Refining a nanobody against a DUF3892 domain-containing protein

The target is a DUF3892 domain-containing protein from unclassified Chloroflexota: MKKNKFDGVLEAVRVDQNDQLLLAKIYEKRGVVWSDHFLVNREDFIQRIKNGNVFVVGTRQYKLGSSFETSDSVQLSLNNEQAYIRLDQENSPSDNLKNLPRF

The starting binder is a nanobody of 118 residues: QVQLQESGGGLVQPGGSLRLSCIASGRTSSIIRMGWFRQVPGKERTFVSGILSSEDSTYYVNSVKGRFTISRDRAKNTVYLQMNSLKPEDTAVYYCAAILFGAFEKYWGQGTQVTVSS

Modelled complex:
């Protein structure tokens, strides 16, 4: 069985009026264990990805013997020195967070 | 699916320079990010610098900004790390890494030792 190979999990987001990310609720790998979820702001989240951490969308699954059930990988789009958070392949100057839960 | 080979490590005195190279082969068209990590014995690999495949946008950990420069030669599928003003704290094994589109993990090279010592 594959072990969780990603560095972080994006579980939910808080967005502004234009559906652009303000806060990310994430889990982060800490050695051989995973943190509980915590909130990071947009700038912090983007910097974590720039630092080479691989984030995927997911939810924690304690009952299934696996830590996370995952889907899309999180990508950055860079336009005019601005970074945008996308769950698709498009290089557009806006976030695309699909149906990721909002809080 | 992607193989990475680093070169250019060595022993230098503080204030010296080294240039690391990383040649990628295999499914290189799927690479969306490449970069450098480093590892001190007994610790986990930590990020140093990265380059986005699509626009050659570069980024660095704060401790190396202004001293290290990442660059790329698309024709040779090679990424470089120019390391200037080296400090003893830069001593580590340096690993090239690649992230392919849709992948949940990084691909790694075997590493090259950099030692900064008087």
């Amino acid at each position: 069985m594959k072990k969780n190979k990603f560095d972080g999990v994006l579980e939910a987001v808080r967005v502004d009026q234009n559906d652009q990310l303000l806060l990310a609720k994430i889990y982060e790998k800490r050695g051989v264990v995973w943190s509980d979820h915590f909130l990071v702001n947009r700038e912090d989240f983007i910097q974590r990805i720039k630092n080479g951490n691989v984030f995927v969308v997911g939810t924690r699954q304690y009952k299934l013997g696996s830590s996370f059930e995952t889907s899309d990988s999180v990508q950055l789009s860079l336009n005019n020195e601005q970074a945008y958070i996308r769950l698709d392949q498009e290089n557009s100057p806006s976030d695309n967070l699909k149906n990721l839960p909002r809080f | 699916q992607v193989q990475l080979q680093e070169s250019g490590g060595g022993l230098v005195q503080p204030g010296g320079s080294l240039r690391l190279s990383c040649i990628a082969s295999g499914r290189t068209s799927s690479i969306i990010r490449m970069g450098w990590f480093r590892q001190v014995p007994g610790k986990e690999r930590t990020f140093v610098s990265g380059i986005l495949s699509s626009e050659d946008s570069t980024y660095y950990v704060n401790s190396v900004k202004g001293r290290f420069t990442i660059s790329r030669d698309r024709a040779k599928n090679t990424v470089y790390l120019q390391m200037n003003s080296l400090k003893p704290e830069d001593t580590a094994v340096y690993y090239c890494a690649a992230i392919l589109f849709g992948a949940f993990e990084k691909y790694w090279g075997q590493g090259t030792q950099v030692t900064v010592s008087s």

Residues are numbered sequentially along each chain, not by an antibody scheme. Nothing here is measured: the structures are computed, and each outcome is inferred from how favorable the predicted interface looks.

The site combines target loop residues K5, F6 and D7, helix residues I49, K50 and N51 with the adjoining G52, and a surface that includes V54, V56, S73, L78 and Q89. The nanobody meets it with all three binding loops, CDR1 to CDR3, and with framework residue F47. Each step makes a replacement in the best design so far, called the incumbent, and only an improvement is carried forward.

The first step is F104Y in CDR3, and predicted recognition of the target is poorer. Binder F104 rests against target F6, V56 and S73, a largely nonpolar patch that suits a phenyl ring. Tyrosine adds a hydroxyl that may be costly to bury there, although the variant cannot be placed reliably enough to tell. F104 stays.

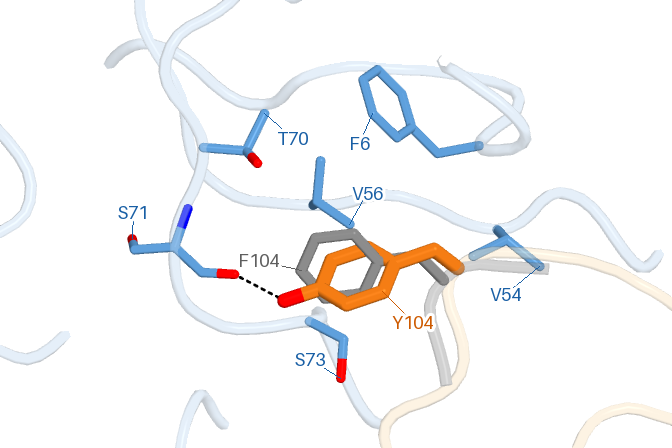
F104Y near target F6, V56 and S73, with the old side chain in gray, the new one in orange and target residues in blue. Only one of the repeated predictions is pictured each time, with dashes for its possible hydrogen bonds; the text goes by what most predictions agree on, which may be fewer bonds.

Grafting Y59L onto the incumbent loosens its predicted grip. Binder Y59, in CDR2, lies against target K50, whose long aliphatic stem offers a surface for a ring. Leucine is shorter and differently shaped, so it may meet that surface less well, but its contacts are uncertain because no dependable binding arrangement emerges. The replacement is dropped.

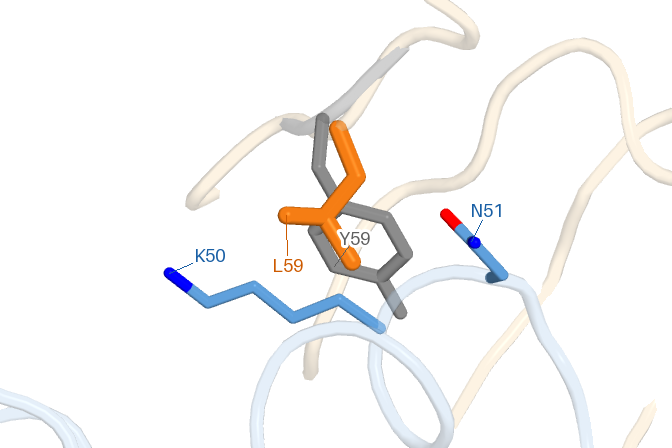
Y59L laid onto the earlier design's pose, beside target K50 and N51.

The F104W variant is predicted to bind less tightly than the incumbent. Tryptophan preserves the aromatic character that phenylalanine presents to target F6, V56 and S73, but needs more room. The modelled complex is too uncertain to show where the larger ring goes, so crowding is only a plausible explanation. The starting design remains the incumbent.

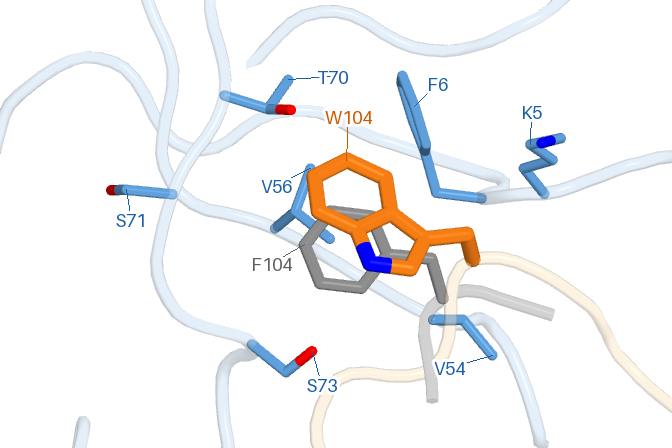
F104W with target residues including F6, V54, V56 and S73.

Computed affinity following G102S turns out lower. Binder G102, in CDR3, only grazes target S73, and the serine variant has no trustworthy placement, so the contacts explain little. Glycine can adopt backbone angles that other residues find strained, and the loop may rely on that freedom. G102 is kept.

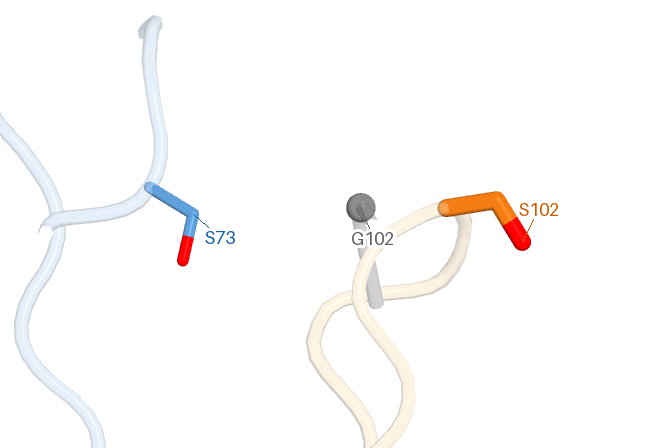
G102S beside target S73.

Against the target, the R33Y variant is predicted to perform better than the incumbent. In CDR1, binder R33 donates a hydrogen bond to the backbone of target I49. Tyrosine instead bonds to the backbone of target K50 and G52 and also lies against both. A rigid ring with a polar tip probably suits this helix end because it can cover the surface while pairing with exposed backbone. Elsewhere, binder framework residue E44 gains a hydrogen bond to the backbone of target G31. R33Y is carried forward.

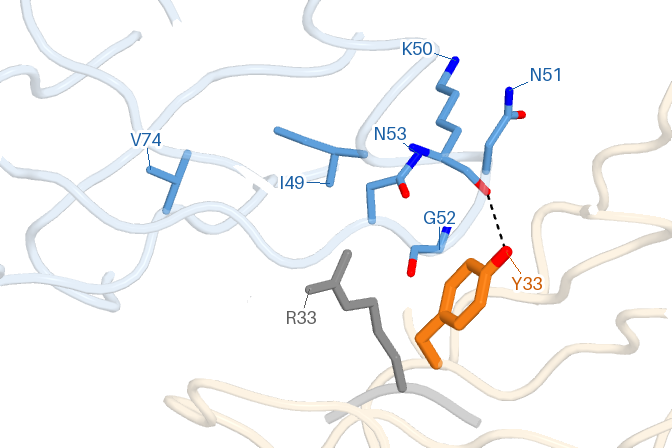
R33Y with the target stretch from I49 to N53, and V74.

The next step tries F104Y on this new incumbent, and predicted affinity is compromised. Binder F104 now shares a backbone-to-backbone hydrogen bond with target F6 while contacting F6, V56 and S73. Tyrosine keeps that bond and the packing against F6 and V56, loses the S73 contact, and adds a hydrogen bond to the backbone of target S71. An extra hydrogen bond need not be a net gain: this one may not repay the cost of taking a hydroxyl out of water and fitting it in. F104 stays.

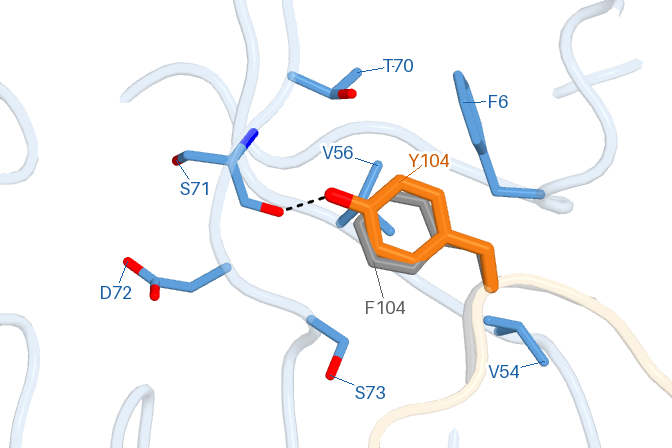
F104Y among target F6, V54, V56 and T70 to S73.

In the F104P variant, predicted recognition of the target is far poorer. Proline removes the aromatic ring that covers target F6, V56 and S73, and it constrains the backbone just where the binder hydrogen bonds to F6. Either change could matter, and the prediction offers no credible complex in which to separate them. The incumbent is unchanged.

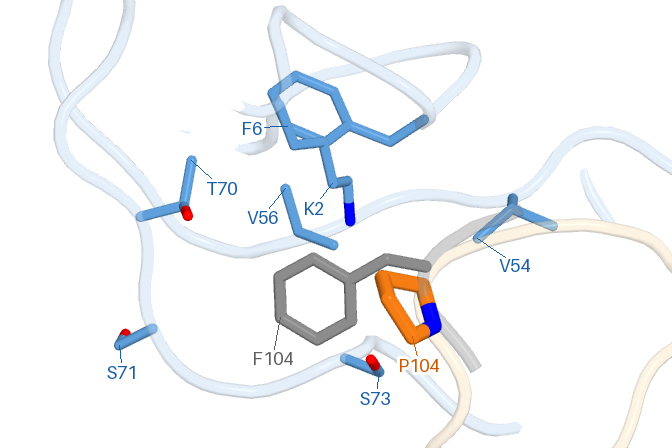
F104P with target residues including F6, V56 and S73.

Introducing I99V greatly loosens the modelled grip on the target. Binder I99, in CDR3, sits against target G52 and V54. Valine is similarly branched but one carbon smaller, and with it the nanobody has no well-defined position on the target. The extra reach of isoleucine may be needed to close this nonpolar contact, so even a conservative replacement can be costly. I99 is retained.

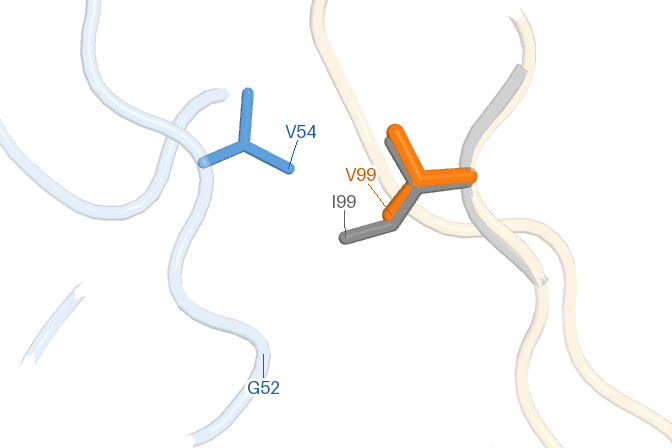
I99V laid onto the earlier design's pose, next to target G52 and V54.

The E55L variant is expected to bind about as tightly as the incumbent. Binder E55, in CDR2, leans on target L78 and hydrogen bonds to the backbone of target N80. Leucine keeps the L78 contact and gives up the bond. Either that bond contributes little or a more hydrophobic neighbor for L78 makes up for it. With no gain, E55 stays.

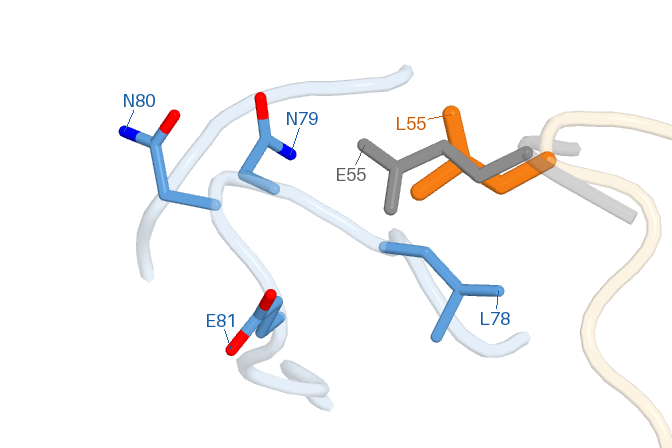
E55L beside target L78, N79, N80 and E81.

Predicted affinity following Y59I turns out higher. Isoleucine lies against target K50 just as tyrosine does, so the contacts do not explain the gain. Its branch close to the backbone may give a neater fit. Leucine fared worse here, which suggests that being aliphatic is not enough, but it was tried before R33Y and the comparison is not a clean one. The incumbent now carries R33Y/Y59I.

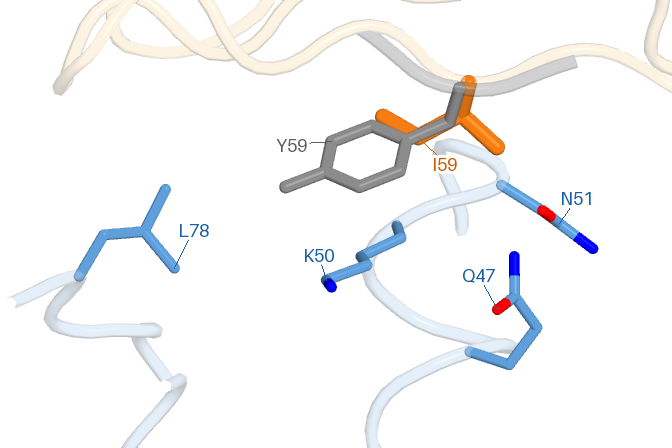
Y59I with target Q47, K50, N51 and L78.

Tried on this incumbent, the I99V variant performs far worse in the prediction. Binder I99 still contacts target G52 and V54, and shortening it again leaves the complex poorly defined. The same result in two backgrounds strengthens the inference that the full length of isoleucine matters here. The replacement is discarded.

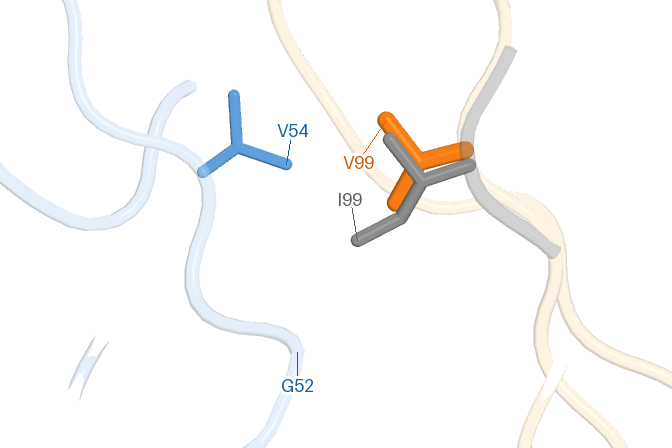
I99V beside target G52 and V54.

With K106N, predicted affinity is severely compromised. Binder K106, in CDR3, forms a salt bridge with target D7 and a hydrogen bond to the backbone of target G52, linking two parts of the site. Asparagine is neutral and much shorter, so it cannot supply the charge pair and probably cannot span the distance. Its own contacts cannot be read with confidence. K106 stays.

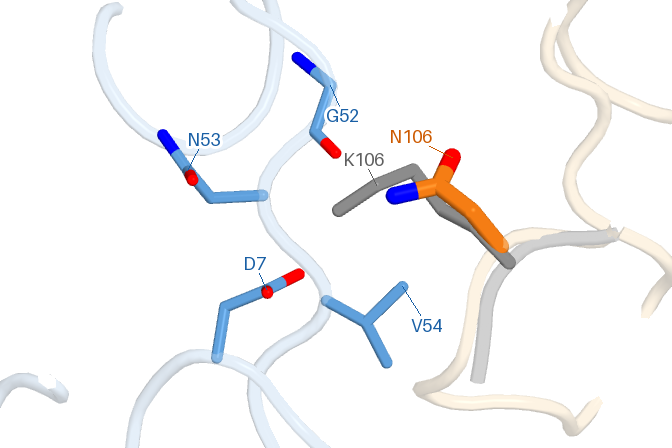
K106N laid onto the earlier design's pose, with target D7, G52, N53 and V54.

When F104P is made in the R33Y/Y59I background, modelled recognition of the target is poorer. This time the complex can be interpreted: the backbone hydrogen bond with target F6 survives, while the packing against target F6, V56 and S73 disappears. That points to the phenyl ring as a contributor in its own right, beyond the backbone pairing. The incumbent keeps F104.

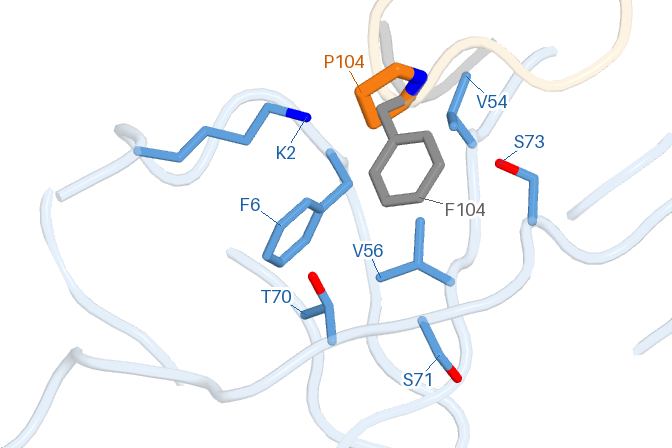
F104P near target F6, V54, V56 and S73.

Grafting K106R onto the incumbent sharply loosens its predicted grip. Like lysine, arginine makes both the salt bridge with target D7 and the hydrogen bond to the backbone of target G52, so the contacts do not account for the loss. Its broad, flat guanidinium group may fit less comfortably than the compact amine of lysine. Together with K106N, this suggests that the position depends on shape and reach, with positive charge alone insufficient. K106 is retained.

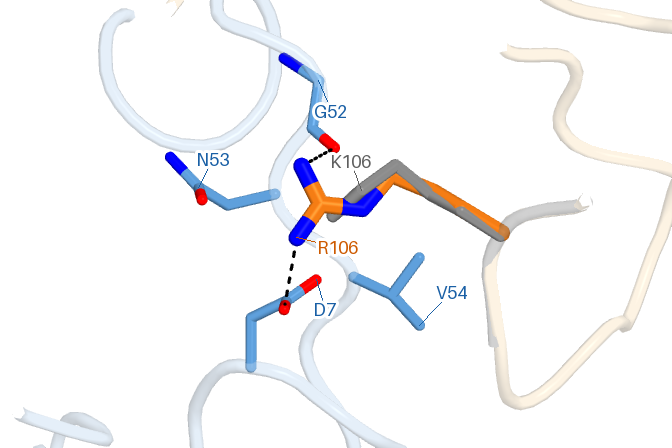
K106R with target D7, G52, N53 and V54.

The A103L variant is predicted to bind far less tightly than the incumbent. Binder A103, in CDR3, brushes target V54, S73 and Q75. Leucine makes only a glancing contact with S73, and over in CDR1, binder Y33 loses its packing against target K50. The added bulk may shift how the nanobody sits, a reminder that light contact does not imply spare room. A103 stays.

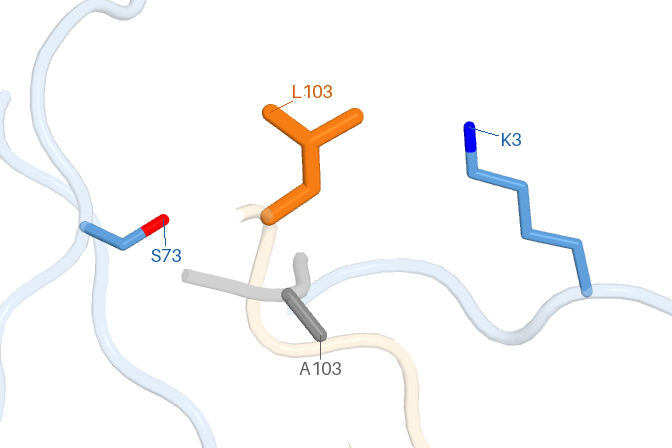
A103L with target K3 and S73.

Computed affinity following Y33L turns out much lower. Binder Y33 both covers target K50 and G52 and hydrogen bonds to their backbone. Leucine has neither the flat ring nor a side-chain group able to form those bonds, and the variant settles into no reliable arrangement. Since arginine also bonded to backbone in this region, a long side chain with a polar tip seems to be valuable. Y33 is kept.

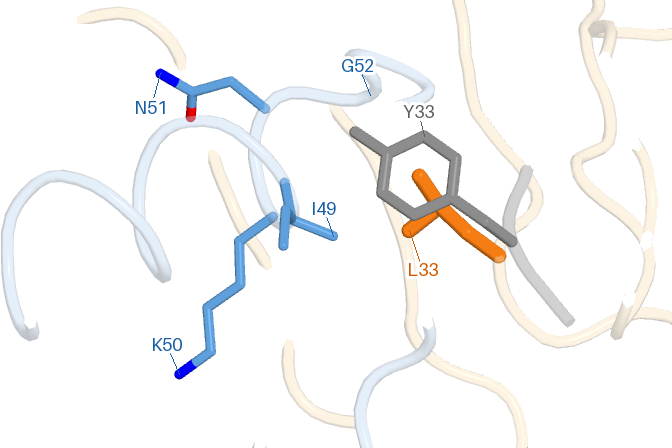
Y33L beside target I49, K50, N51 and G52.

Against the target, the F101Q variant is predicted to perform better than the incumbent. Binder F101, in CDR3, rests on target Q89. Glutamine preserves that contact and adds a hydrogen bond to the Q89 backbone, so an amide appears to suit this polar loop better than a phenyl ring. Other contacts form too: binder I32 meets target Q75, the backbone of binder G102 hydrogen bonds to Q75, and binder F104 reaches target D72. The gain may partly reflect this wider settling. F101Q is carried forward.

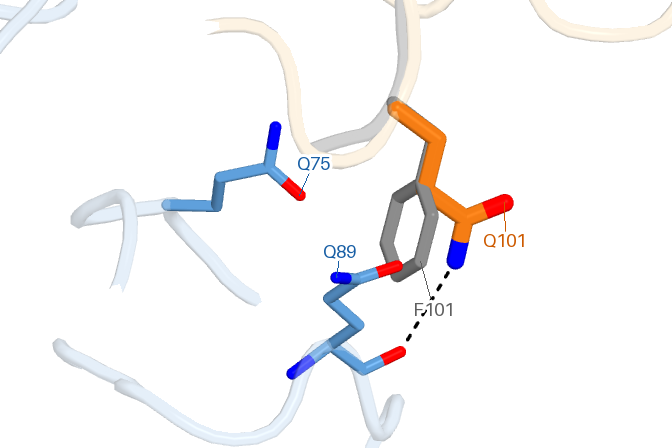
F101Q with target Q75 and Q89.

The best design overall is R33Y/Y59I/F101Q, which has a confidently modelled interface and is predicted to bind far better than the starting nanobody.

Its sequence is: QVQLQESGGGLVQPGGSLRLSCIASGRTSSIIYMGWFRQVPGKERTFVSGILSSEDSTIYVNSVKGRFTISRDRAKNTVYLQMNSLKPEDTAVYYCAAILQGAFEKYWGQGTQVTVSS

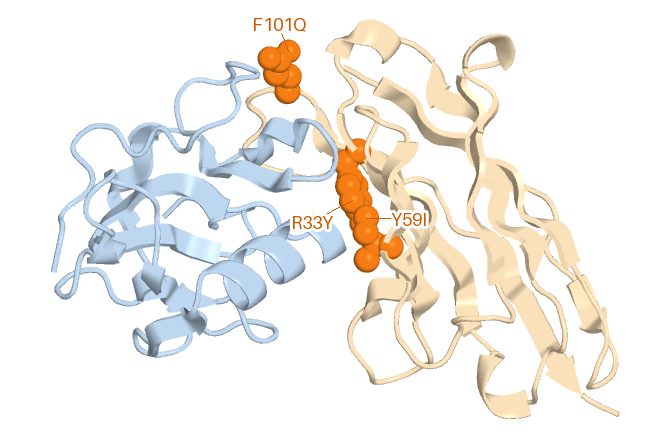
The whole final complex, with the target in pale blue, the binder in pale orange and the side chains that differ from the start as orange spheres.

The predictions favor a binder that gathers around the end of the target helix, from K50 to G52. They prefer tyrosine at binder position 33, where it combines packing with hydrogen bonds to the backbone, and isoleucine at 59 against target K50. Isoleucine at 99 covers target G52 and V54, while lysine at 106 connects target G52 with D7. On the neighboring patch, phenylalanine at binder 104 pairs its backbone with target F6 and lays its ring against V56, D72 and S73. At binder 101, glutamine is preferred as a polar partner for the backbone of target Q89.

The predictions argue against enlarging binder G102 or A103, shortening I99, putting leucine at 33, or exchanging K106 for asparagine or even arginine. At 104, adding a hydroxyl, enlarging the ring and substituting proline are all disfavored. Binder position 55 is more forgiving, accepting either glutamate or leucine beside target L78. Overall, the modelled target favors closely sized nonpolar side chains around V54 and V56, and polar groups that reach its exposed backbone without giving up packing.